Target, adenosylcobinamide kinase from Actinomycetota: MTDHIGKISIPSGLTLITGGARSGKSSLALRIGQNWGQQVHFIATASAGDDDMARRIENHKSERPDDWETTEAPLEVASAVAEVPPNSLLILDCLTMWTANMLLSGAETGRIEDEALRLSSEIVERESPSIVVTNEVGLGIVPDNELSRQYRDLLGRVNQSVAHNAAQTLFACSGKVLRLENIEDVL

Starting design, an 86-residue minibinder: GLDVEVDPDEEGVTFIVTFEGTTAEARVSDRGKSIKPLSYPSEEAKYEFLKYMLVSLVFIQQLKDDGVNDLTKEDYRSIFRYYFEQ

The binder's first helix lay across a largely hydrophobic surface formed by target M97, A100, L104, L147 and Y151, and ended near the target's basic R22, K25 and K61. The following loop and second helix covered the target stretch from G49 to H60, while a binder strand made backbone hydrogen bonds to target V142 and N145. All structures and effects on binding here are computed estimates, presumably sensible but never measured.

Each round was compared with the reference, the best design up to that point.

## Round 1: positions 59 and 82

With F59→Y and Y82→Q in the binder, the modelled interface improved. On the first helix, Y59 kept the phenylalanine's packing against target A46 and M97, though not S47 and A48. On the second, Q82 exchanged a ring contact with target G49 for a hydrogen bond to the target's S47 backbone. Exposed loop backbone plausibly suited a polar partner, but neither mutation was tested alone. Both entered the reference.

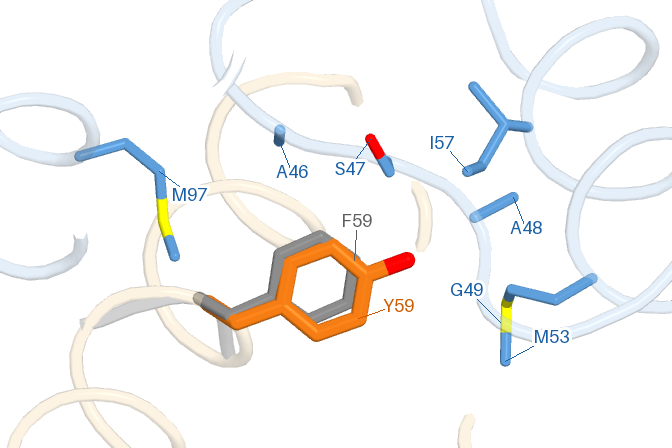
F59→Y beside target A46, S47 and M97, with the old side chain gray, the new one orange and target residues blue. Each close-up shows one of several predicted models, with close polar atoms joined by dashes; the text goes by what most predictions agree on, which may be fewer bonds.

## Round 2: positions 68 and 69

V68→N and N69→D, in the binder's loop between the helices, raised predicted affinity. V68 had touched target I57 and H60, whereas N68 touched only I57. N69 had no stable partner in the reference, but D69 formed a salt bridge with target R22, so charge pairing was a likely contributor. Binder Y59 also gained hydrogen bonds to the backbone of target S47 and A48. Both mutations were kept.

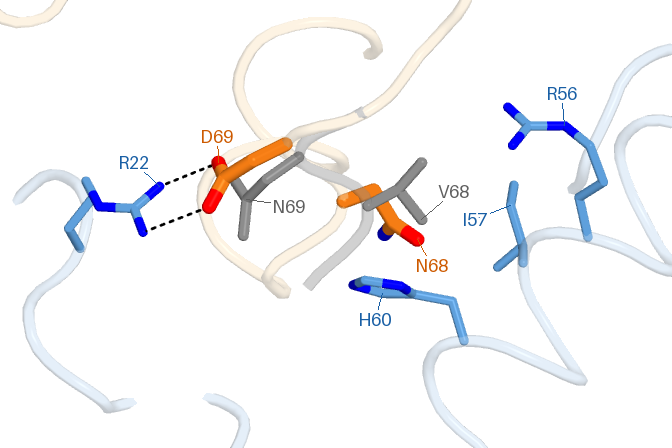
V68→N and N69→D with target R22, I57 and H60.

## Round 3: positions 50 and 58

L50→I and V58→Y made the modelled interface deteriorate sharply. The variant could not be placed reliably, leaving its contacts unknown. Binder L50 had only grazed target L147, but V58 had nestled among target T96, M97, A100 and Y151. A tyrosine was probably too large for that space, although a cost from I50 could not be excluded. The reference stood.

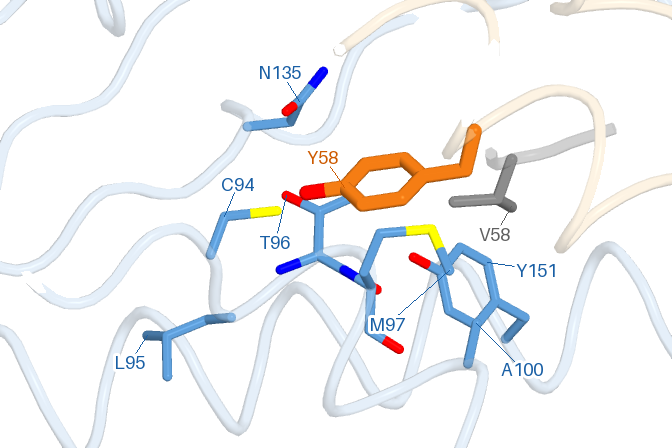
V58→Y, overlaid on the reference pose, among target T96, M97, A100 and Y151.

## Round 4: positions 51 and 52

After K51→W and Y52→I, predicted affinity fell steeply. Binder K51 had rested on target L104 and L147, while W51 met L103 and L147. Binder I52 hardly reached target L104, which the tyrosine had covered. The contact of binder L54 with target L147 disappeared too, as did the salt bridge to target R22. Uncovering L104 from both positions may explain part of the fall. Neither mutation was retained.

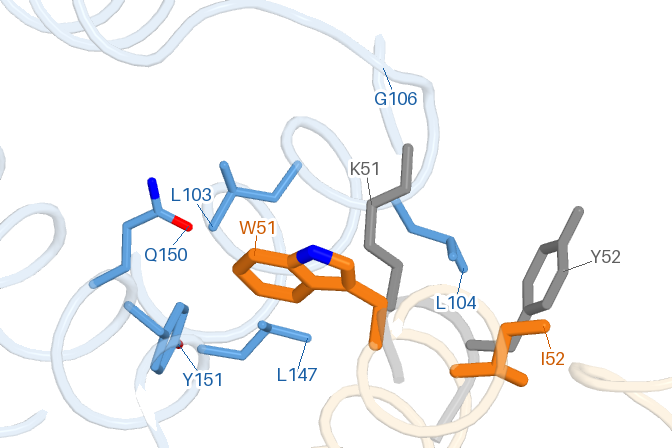
K51→W and Y52→I near target L103, L104 and L147.

## Round 5: positions 59 and 79

The modelled interface deteriorated greatly with Y59→I and I79→V, and no dependable pose emerged. In the reference, Y59 had packed against target A46, S47 and M97 and hydrogen-bonded to the target backbone, while binder I79 leaned on target M53. Both replacements were smaller, and isoleucine has no hydroxyl, so lost packing and hydrogen bonding were plausible causes. The pair was dropped.

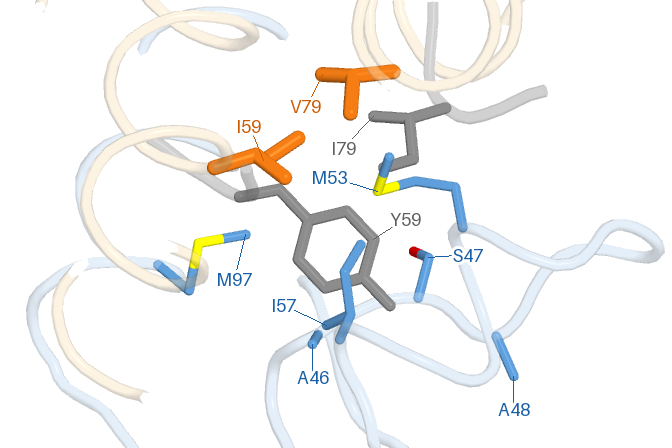
Y59→I and I79→V with target A46, S47, M53 and M97.

## Round 6: positions 33 and 68

K33→L and N68→I left predicted affinity about level. On the binder strand, K33 had just brushed target V142, whereas L33 made backbone-to-backbone hydrogen bonds with G140 and V142. Binder I68 added target H60 to its contact with I57. Losses elsewhere, including a hydrogen bond from binder D66 to target S26, may have offset these gains. The reference did not change.

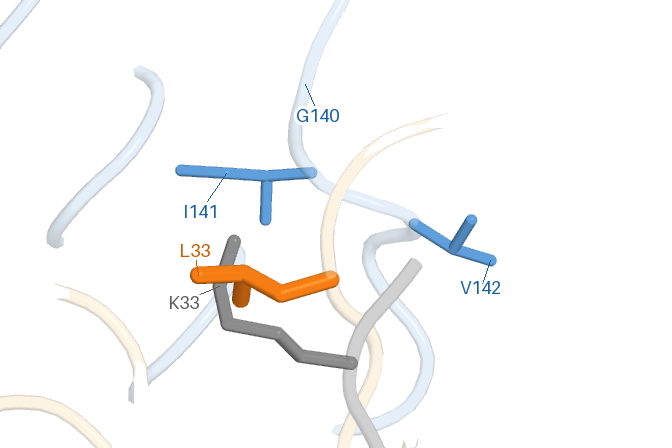
K33→L alongside target G140, I141 and V142.

## Round 7: positions 51 and 79

Predicted affinity fell a long way with K51→I and I79→L. The new pose was too uncertain to interpret. Binder K51 had lain against target L104 and L147, and binder I79 against target M53. Lysine's long, flexible stem can pack where a branched isoleucine cannot, and leucine differs from isoleucine in shape, so either swap might have spoiled the fit. Both were discarded.

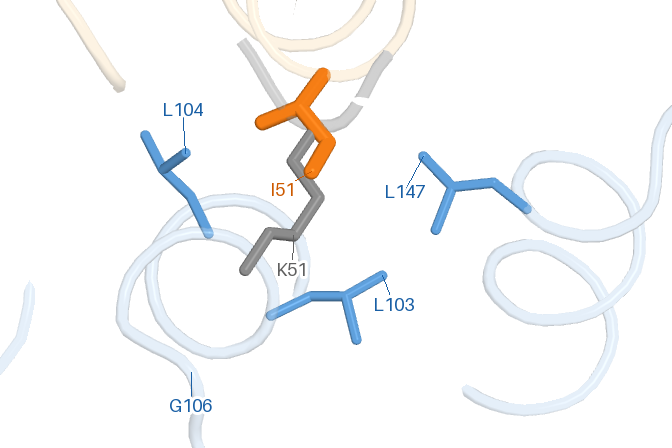
K51→I, superimposed on the reference pose, near target L104 and L147.

## Round 8: positions 50 and 62

With L50→Y and Q62→L, the modelled interface held roughly steady. Binder Y50 skimmed target L147 much as the leucine had. Binder Q62 had made only glancing contact with target C94 and N135, while L62 settled against C94 and M97. That added packing brought no clear net benefit, suggesting some tolerance at both positions. Neither mutation was carried forward.

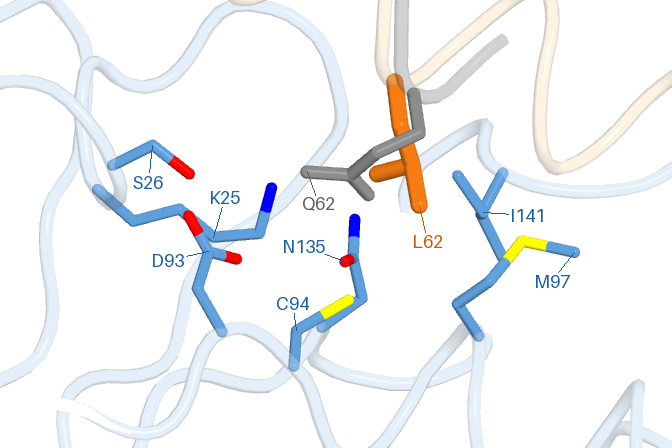
Q62→L among target D93, C94, M97 and N135.

## Round 9: positions 31 and 66

R31→E and D66→T brought a large fall in predicted affinity. Binder position 31 had no lasting target contact in either form. Binder D66 had formed a salt bridge with target K61 and a hydrogen bond with S26, and T66 traded these for hydrogen bonds and packing with target H60. Losing the charge pair probably outweighed any relief of repulsion from nearby target D93, though E31 could have acted indirectly. The reference stayed.

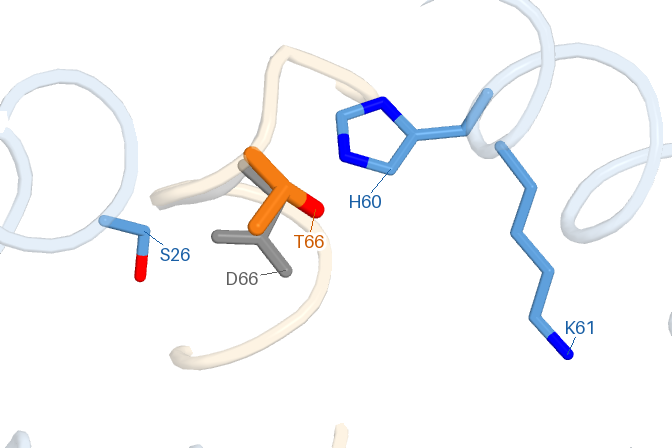
D66→T with target S26, H60 and K61.

## Round 10: positions 68 and 82

Under N68→I and Q82→Y, the modelled interface deteriorated markedly. Binder I68 again reached target I57 and H60. Binder Y82 lay against target S47 and G49 but lacked the glutamine's hydrogen bonds to their backbone. Since I68 had been tolerated in round 6, the tyrosine was the likelier cause, although it was not tested alone. Both mutations were set aside.

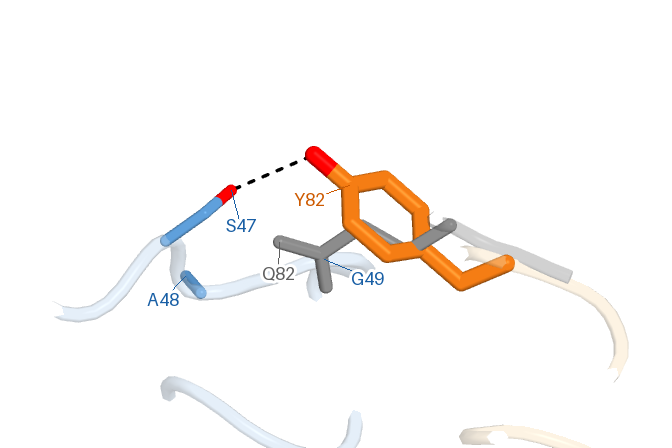
Q82→Y beside target S47, A48 and G49.

## Round 11: positions 33, 52 and 82

K33→L, Y52→F and Q82→F together improved the modelled interface. Binder L33 replaced a faint contact with target V142 by a backbone hydrogen bond to G140, and binder F52 kept a ring on target L104. Binder F82 gave up the glutamine's hydrogen bonds but packed against target S47, G49 and M53.

Those bonds were therefore not indispensable. Phenylalanine may have compensated by reaching the hydrophobic M53, which tyrosine had not, but the credit could not be divided. All three mutations joined the reference.

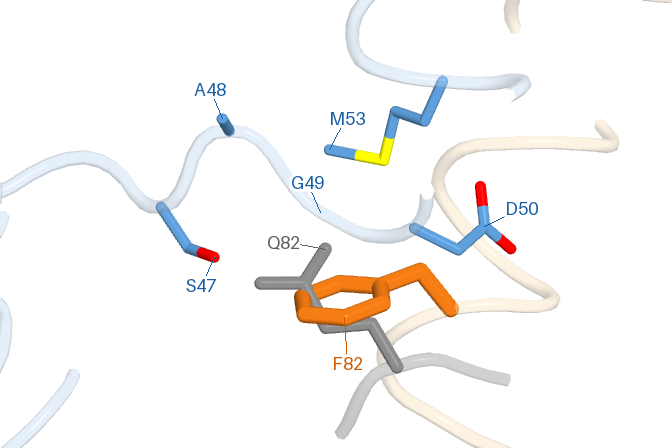
Q82→F with target S47, G49 and M53.

## Round 12: positions 54 and 83

Predicted affinity fell heavily after L54→R and Y83→F, and the binder adopted a different pose. Binder L54 had sat against target L147 and Y151, whereas R54 ended up by A48 and G49. Binder residue 83 moved from target L104 to M97 and A100. The cost of burying a charge in a hydrophobic patch plausibly drove the rearrangement. The reference was retained.

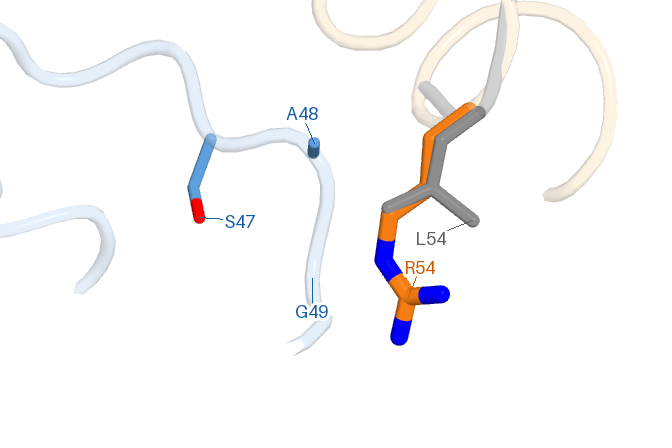
L54→R near target S47, A48 and G49, with the old binder overlaid on the new pose.

## Round 13: positions 36 and 59

K36→L and Y59→N lowered predicted affinity. Neither residue at binder position 36 engaged the target consistently. Binder N59 preserved the hydrogen bond to the target's S47 backbone and the packing with A46 and M97, but lost the tyrosine's contact with M53. Binder N68 and L71 also left target H60. This suggested that the ring's bulk mattered alongside its hydrogen bond. Neither mutation was kept.

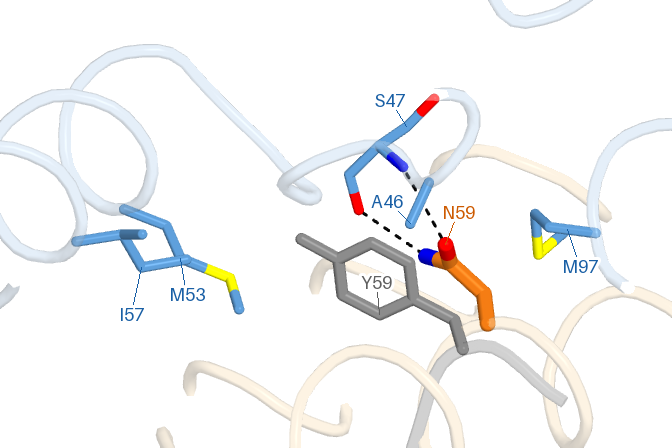
Y59→N among target A46, S47, M53 and M97.

## Round 14: positions 33 and 82

The modelled interface deteriorated with L33→M and F82→K. Binder M33 kept the backbone bond to target G140 and added one to V142. Binder K82 hydrogen-bonded to target S47 but surrendered the ring's packing against S47, G49 and M53, and binder L71 and D75 lost interactions with target H60. The new polar bonds apparently did not repay these losses. The reference remained in place.

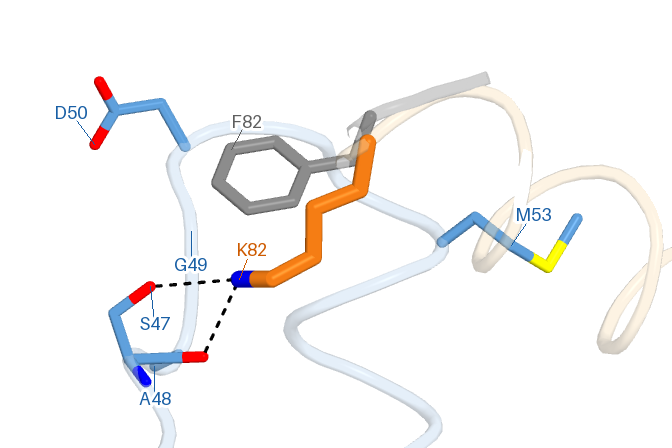
F82→K beside target S47, G49 and M53.

## Round 15: positions 50, 65 and 75

With L50→V, D65→L and D75→Y, predicted affinity fell sharply. Binder V50 still touched target L147 but no longer N145. Binder D65 had paired with target K25 and hydrogen-bonded to the R22 backbone, whereas L65 merely packed against L139. Binder D75 had engaged target R56 and H60, but Y75 found no stable partner. Removing acids that faced basic residues was the likeliest explanation, and none of the mutations was adopted.

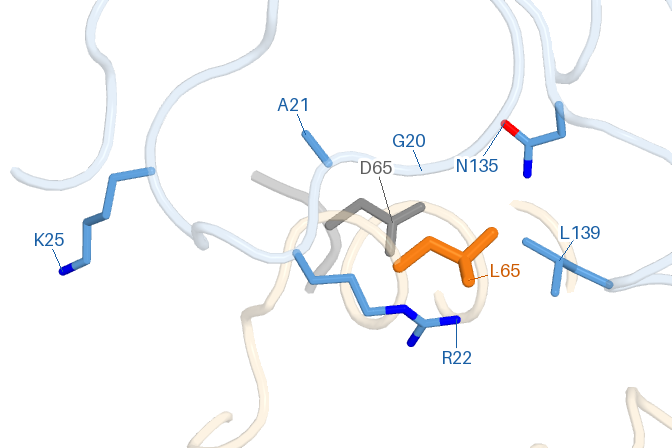
D65→L with target A21, R22, K25 and L139.

## What the predictions favor

The best design was the reference from round 11, with predicted affinity far above the starting design's and a confidently modelled interface. Relative to the start, it carried K33→L, Y52→F, F59→Y, V68→N, N69→D and Y82→F.

Final sequence: GLDVEVDPDEEGVTFIVTFEGTTAEARVSDRGLSIKPLSYPSEEAKYEFLKFMLVSLVYIQQLKDDGNDDLTKEDYRSIFRFYFEQ

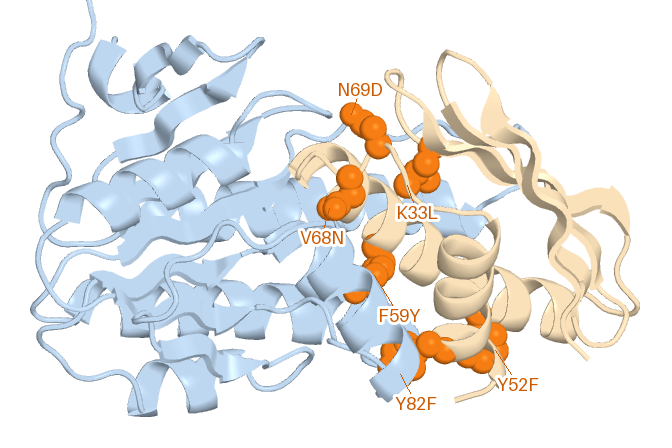
The final complex, with the target pale blue, the binder pale orange and side chains that differ from the start as orange spheres.

Because mutations came in groups, preferences at single positions remain inferences. Along the binder's first helix, the predictions favor a close fit to the target's hydrophobic surface: a long lysine at 51, an aromatic ring at 52, leucine at 54 and a compact valine at 58. Facing target A46 to M53, they favor tyrosine at binder position 59, which both packs and hydrogen-bonds, with isoleucine at 79 and phenylalanine at 82. They also favor acids at binder positions 65, 66, 69 and 75, opposite target K25, K61, R22 and R56 respectively.

Binder position 33 contacts the target through its backbone, and positions 50 and 62 appear to allow some variation. The changes to avoid in the binder are bulk at 58, charge at 54, smaller side chains at 52 or 59, tyrosine or lysine at 82, and removal of the interface acids.